Biochemist: The surface our binder covers on ribosome-binding factor A takes in several strands, nearby loops and flanking helices. The binder is a 74-residue minibinder with three helices.

The target sequence is: MGGTRPERVANEMREYISAIIREDLKDPRIGFVTITRIEVTPDIRNAKVFFSVLGNKEEKAQTTEGLNSATGFIRKMLGVKMRIKFIPELMFKLDESAEYSLHLSQIFDKIKKEKEKDR

The starting binder is: SLEEKFKKLYDEFAELLAEEGEGLSERELYKMASRLEEDFVKNYIDPEEETEFLYGAVIVLGYLIKEFIKKRAQ

Computed backbone of the complex, before any changes:
Amino acid sequence: MGGTRPERVANEMREYISAIIREDLKDPRIGFVTITRIEVTPDIRNAKVFFSVLGNKEEKAQTTEGLNSATGFIRKMLGVKMRIKFIPELMFKLDESAEYSLHLSQIFDKIKKEKEKDR
Amino acid sequence: SLEEKFKKLYDEFAELLAEEGEGLSERELYKMASRLEEDFVKNYIDPEEETEFLYGAVIVLGYLIKEFIKKRAQ
């Protein structure tokens, strides 16, 4: 349970933000989103919320726009769910790291190949 | 290993789609995938693996959703 206070806040926020996006947002611009990591500033005033979404360039842009239009709502919901005095300001940033990982691509190809054999 | 966890994720979500996916909207499919993803993070994923798992989970779950929707439209 170690880590700095910003790191502990970031870890707690990831779970709650994921739940809020899943259960409470209805914006059709938002695709299948995974929150991959959060960077909270040392003063805990700002948070960069990195997310991945599967889709083409337009779908990614729509999701980014939808998430960032909802920052106020998400921050309000975090205040209800988390028991900290101050919720950082949020900025959602697209994380394309998964798409460029050769390692993950190779694992996924193995899994697809294996599952096709089992049919 | 992380590969084994992705295989388990694939199998569990494919089963959920087969059992419960018919008739669900895209948003409902996203909710189902997201819930399973977070269940894995809580129960099967070490903290050091979490970020890499989440990257791979997007690929696995996104692929299965896309394939399910495609087959349903045929």

Structural biologist: All structures and binding effects here are computed predictions, not laboratory measurements. Each mutant is compared with the parent sequence, meaning the best binder so far.

Biochemist: Is binding enhanced by Glu38Tyr, in the binder's second helix?

Structural biologist: No, predicted binding is diminished. Glutamate forms a salt bridge with target Arg14, whereas tyrosine only grazes target Glu15. The lost charge pairing probably matters.

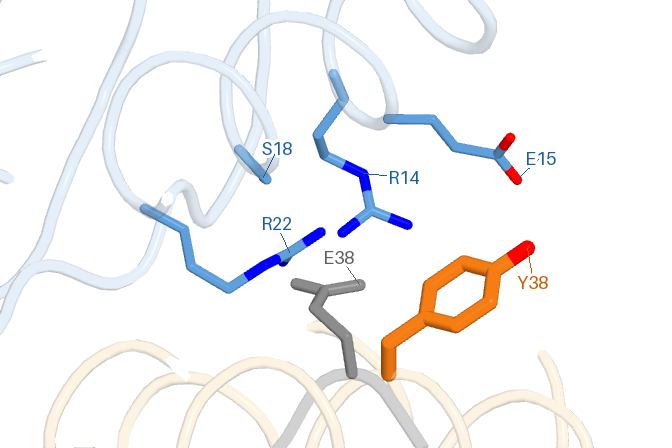
Glu38Tyr near target Arg14 and Glu15, with the old side chain gray, the new one orange and target residues blue. The close-ups each come from a single predicted structure, whose polar contacts are dashed; some don't hold up in repeat predictions, and the text doesn't count them.

Biochemist: How would you classify Arg27Thr, in the same helix?

Structural biologist: Affinity-reducing, by prediction. Arginine lies against target Lys26 and hydrogen-bonds to the target backbone at Leu25 and Lys26. Threonine makes no lasting contact, perhaps for lack of reach.

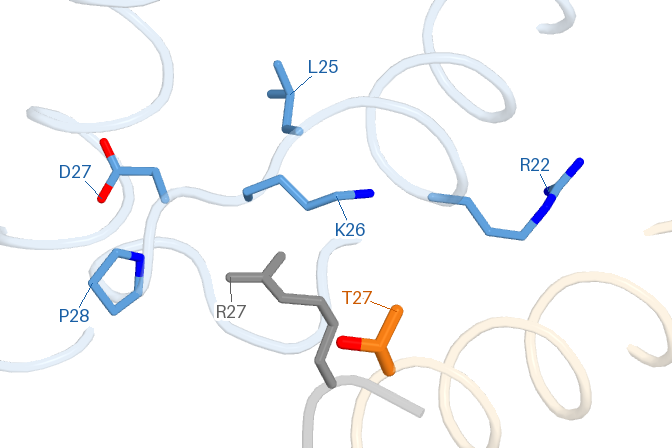
Arg27Thr near target Leu25 and Lys26.

Biochemist: Briefly, what should we expect from Glu52Trp with Val58Ser, in the third helix?

Structural biologist: They are expected to enhance binding, and both enter the parent sequence. Tryptophan trades a hydrogen bond to target His103 for packing against target Tyr100, His103 and Leu104. Valine rests on target Thr34 and Ser52, while serine hydrogen-bonds to the latter's backbone and side chain. Either the broader packing or the polar pairing could explain the gain.

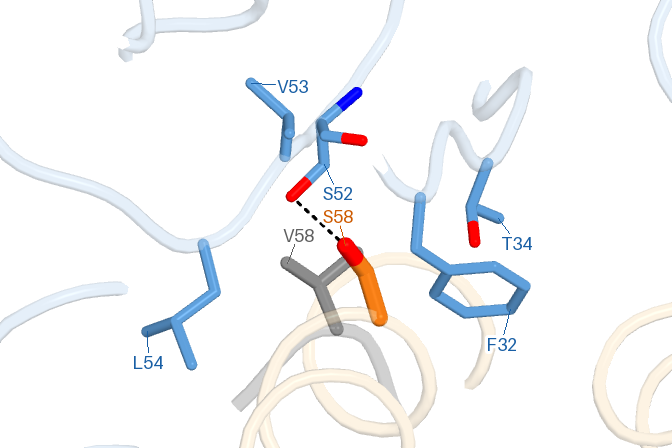
Val58Ser near target Thr34 and Ser52.

Biochemist: Would you estimate that Leu54Lys improves, impairs or maintains binding?

Structural biologist: It is predicted to impair it severely. This third-helix leucine nestles against target Arg14, Thr34 and Thr36. Lysine keeps only the Thr34 packing and brings a positive charge near Arg14, which loses its salt bridge to binder Glu38. Repulsion and poorer packing are plausible causes.

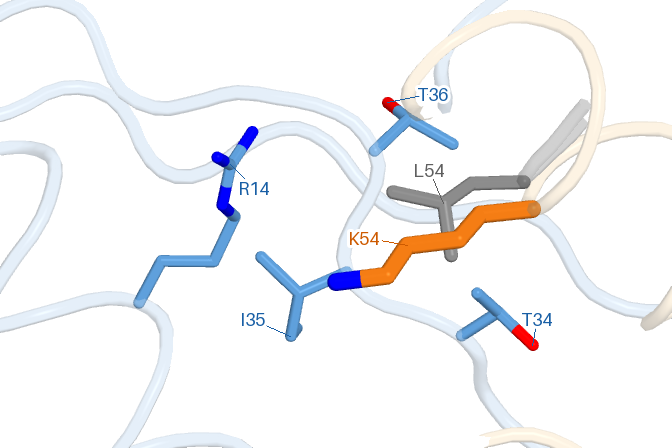
Leu54Lys near target Arg14, Thr34 and Thr36.

Biochemist: Does Ile65Met, farther along that helix, cost us anything?

Structural biologist: Yes, much predicted binding is lost. Both side chains touch target Phe32, although binder Ser58 loses its backbone bond to target Ser52. The contacts don't readily explain so large a drop.

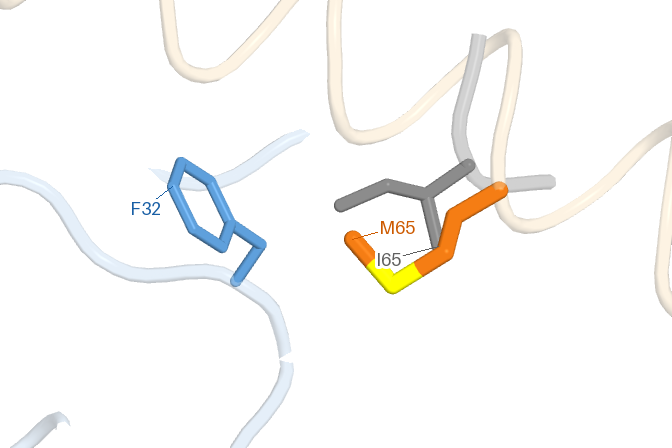
Ile65Met beside target Phe32.

Biochemist: Is binding enhanced by Arg35Lys together with Ile65Tyr?

Structural biologist: No, modelled binding is greatly diminished. In the second helix, lysine gives up arginine's salt bridge to target Glu23, and binder Lys31 loses its own bridge to that residue. Tyrosine, like isoleucine, meets target Phe32. Neither replacement can be blamed alone.

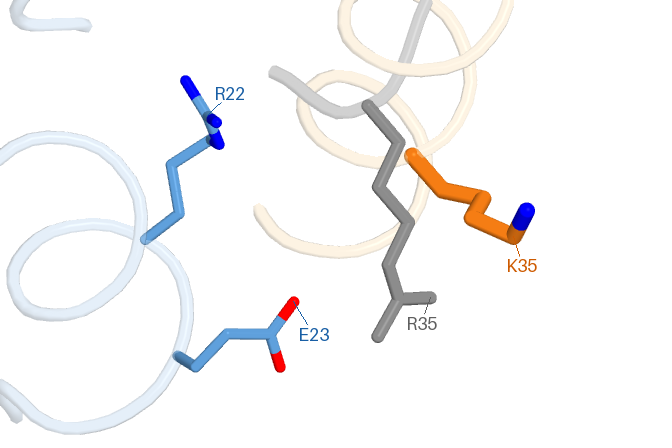
Arg35Lys near target Arg22 and Glu23.

Biochemist: Is Val60Arg, in the third helix, affinity-enhancing, affinity-reducing or neutral?

Structural biologist: Strongly affinity-reducing, as computed. Arginine retains valine's contact with target Phe108 but approaches target Lys115, which loses its salt bridge to binder Asp11. Positive charge seems poorly suited here.

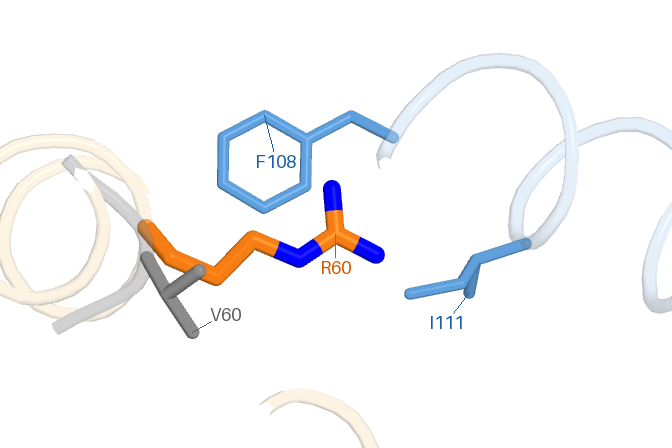
Val60Arg near target Phe108 and Ile111.

Biochemist: What is the expected effect of Arg27Phe?

Structural biologist: It is expected to diminish binding sharply. In this parent sequence, arginine hydrogen-bonds to the backbone of target Ile30. Phenylalanine leans on target Lys26 instead, and binder Glu37 and Glu38 lose polar contacts. Together with the threonine result, this suggests the target loop prefers a long, polar partner.

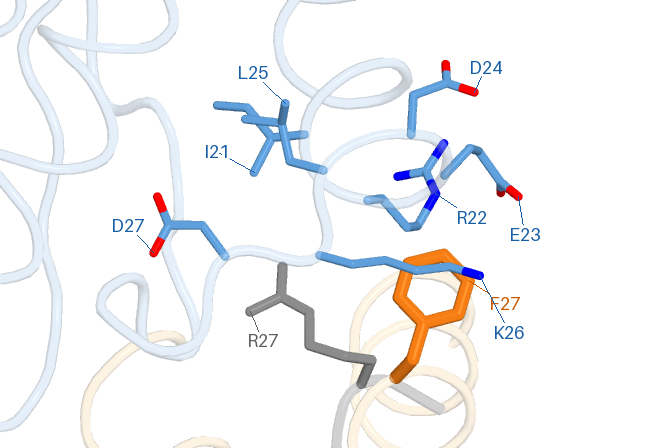
Arg27Phe near target Leu25, Lys26 and Asp27.

Biochemist: What is your estimate for Ser58Asn?

Structural biologist: It improves predicted binding and joins the parent sequence. Asparagine keeps serine's hydrogen bonds to target Ser52 and adds others to target Thr34 and the backbone of target Phe32. Its amide, both donor and acceptor, appears to bridge the strands. Binder Thr51 also gains a bond to the backbone of target Thr36.

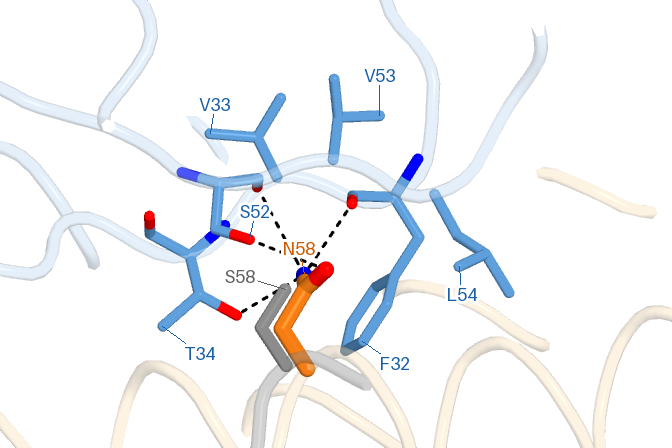
Ser58Asn near target Phe32, Thr34 and Ser52.

Biochemist: Is there a cost to Lys31His, in the second helix?

Structural biologist: Yes, computed binding falls. Both residues lie against target Arg22, but binder Arg35 loses its salt bridge to target Glu23, so the effect may be indirect.

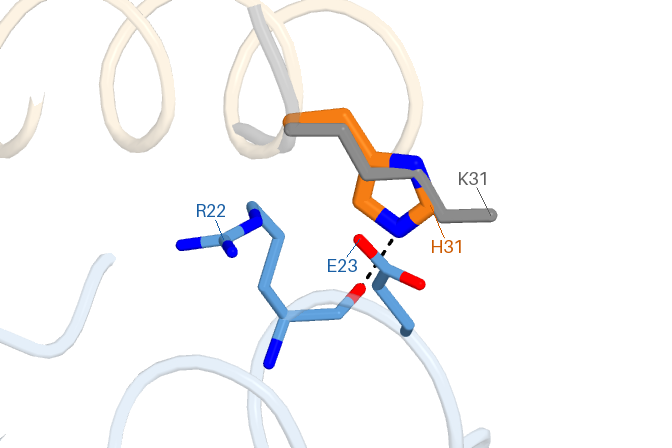
Lys31His near target Arg22 and Glu23.

Biochemist: Does Tyr55Arg, in the third helix, enhance binding?

Structural biologist: Yes, predicted binding is enhanced, and this mutant becomes the parent sequence. Tyrosine packs widely, including against target Tyr100 and Leu104, and bonds to the backbone of target Asp95. Arginine packs only against target Thr36 and Asp95 but forms a salt bridge with the aspartate. That pairing apparently outweighs the lost packing and the like charge of nearby target Arg37.

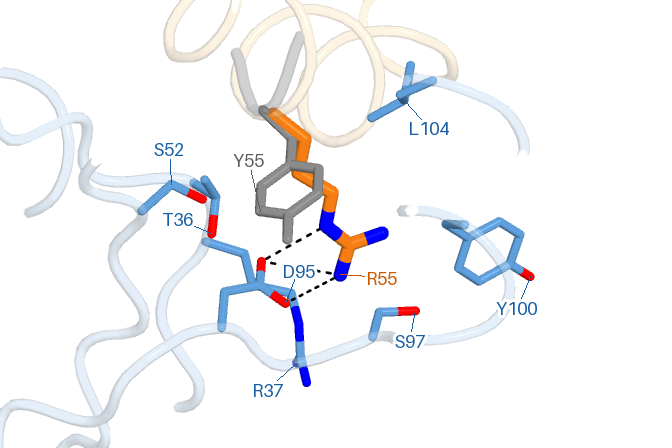
Tyr55Arg near target Thr36, Arg37 and Asp95.

Biochemist: How would you classify Ser34Gln combined with Asn58Ala?

Structural biologist: Strongly affinity-reducing, in the model. In the second helix, glutamine exchanges serine's hydrogen bond to target Arg22 for one to the backbone of target Ser18. Alanine still touches target Thr34 and Ser52 but forfeits asparagine's hydrogen bonds. That loss is a likely contributor, though the two replacements aren't separated.

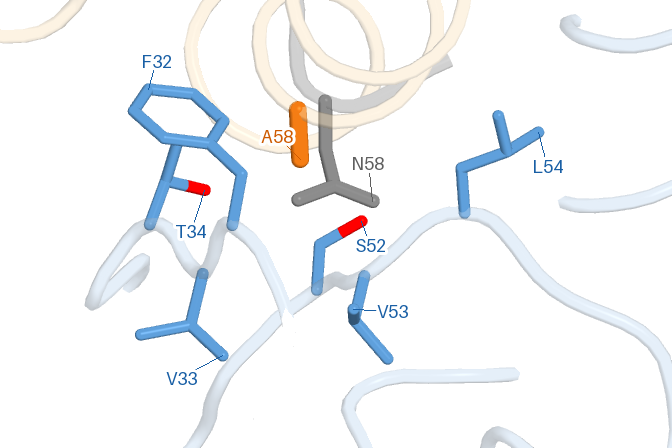
Asn58Ala near target Phe32, Thr34 and Ser52.

Biochemist: In short, what should Ala33Met do, in the second helix?

Structural biologist: It is expected to have essentially no effect, so alanine stays. Both contact target Phe32. Binder Glu26 and Leu29 now reach that ring too, but other contacts disappear, perhaps offsetting them.

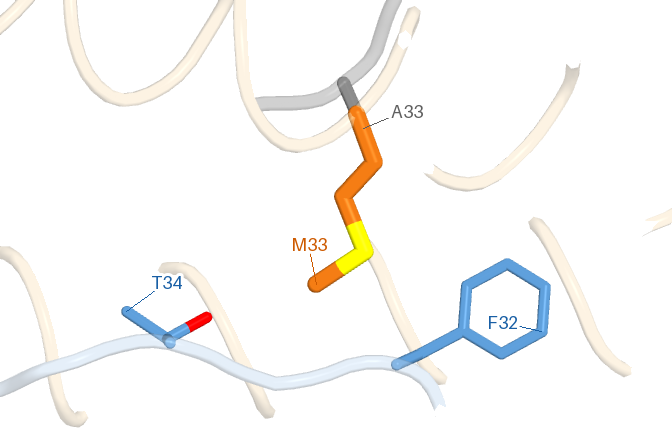
Ala33Met near target Phe32 and Thr34.

Biochemist: Would Lys42Val improve, impair or maintain binding?

Structural biologist: It maintains predicted binding and isn't adopted. Neither residue at this second-helix position steadily engages the target.

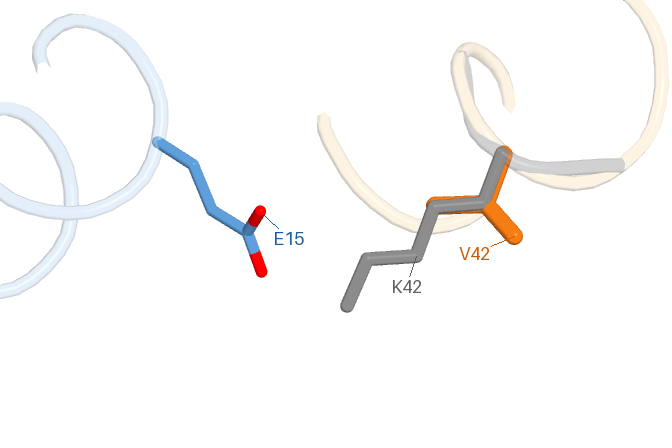
Lys42Val with target Glu15.

Biochemist: Does Tyr30Asn, also in that helix, cost us anything?

Structural biologist: No, modelled binding holds, though the parent sequence keeps tyrosine. Asparagine retains the contact with target Phe32 and loses the one with target Gly31. Binder Arg27 also loses its bond to target Ile30, so that particular bond seems dispensable.

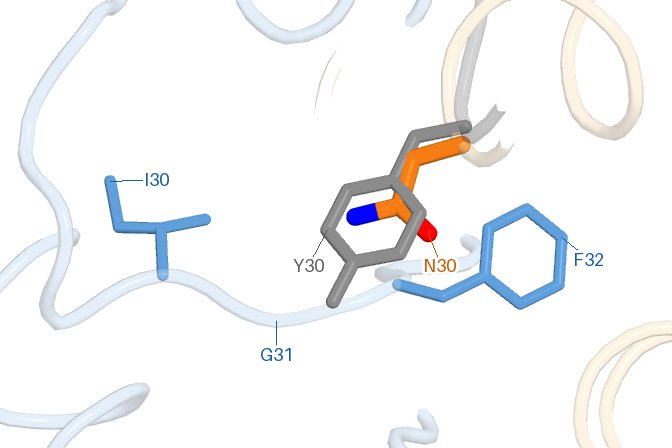
Tyr30Asn near target Ile30, Gly31 and Phe32.

Biochemist: Is binding enhanced by Lys31Thr?

Structural biologist: No, it is predicted to be essentially unaltered, and lysine stays. Threonine still packs against target Arg22 and bonds to its backbone, possibly compensating for the salt bridge that lysine makes here with target Glu23.

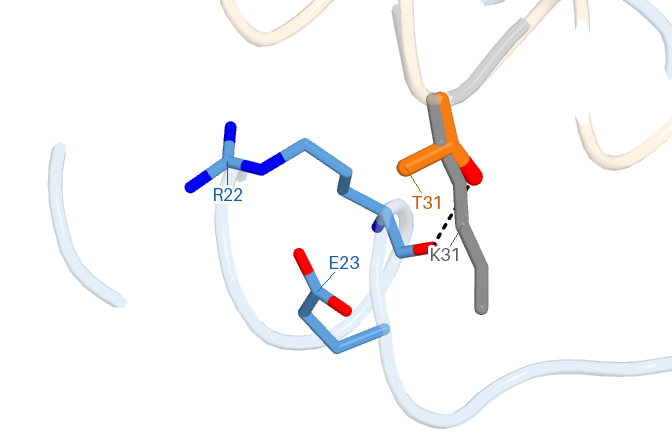
Lys31Thr near target Arg22 and Glu23.

Biochemist: Which class does Tyr30Phe fall into?

Structural biologist: Neutral for predicted affinity, so it isn't carried forward. Either ring covers target Gly31 and Phe32, suggesting the hydroxyl adds little.

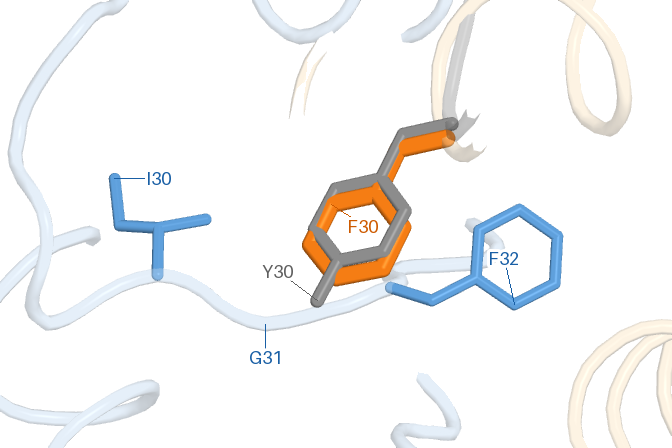
Tyr30Phe near target Gly31 and Phe32.

Biochemist: Which design comes out best overall?

Structural biologist: The one carrying Glu52Trp, Tyr55Arg and Val58Asn, the last reached by way of serine. It is predicted to bind far better than the start, with a confidently modelled interface.

Its sequence is: SLEEKFKKLYDEFAELLAEEGEGLSERELYKMASRLEEDFVKNYIDPEEETWFLRGANIVLGYLIKEFIKKRAQ

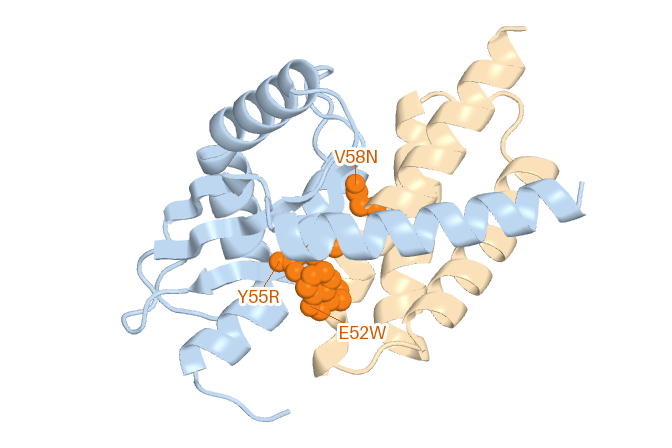
The final complex, with the target pale blue, the binder pale orange and side chains that differ from the start as orange spheres.

Biochemist: What does this target want from a binder?

Structural biologist: On the binder's third helix, the predictions favor an amide at 58 that hydrogen-bonds across the target's strands and an arginine at 55 paired with target Asp95. Tryptophan at 52 fits against target Tyr100 and Leu104, though its separate contribution is unknown. They also favor keeping the aliphatic binder residues Leu54, Val60 and Ile65, facing target Thr34, Phe108 and Phe32 respectively.

On the second helix, they favor arginine at 27 and glutamate at 38, the latter paired with target Arg14. Binder positions 30, 33 and 42 tolerate the replacements tried, and 31 accepts threonine but not histidine. The predictions argue against positive charge at 54 or 60, beside target Arg14 or Lys115, and against assuming that another hydrophobic residue can stand in for binder Ile65.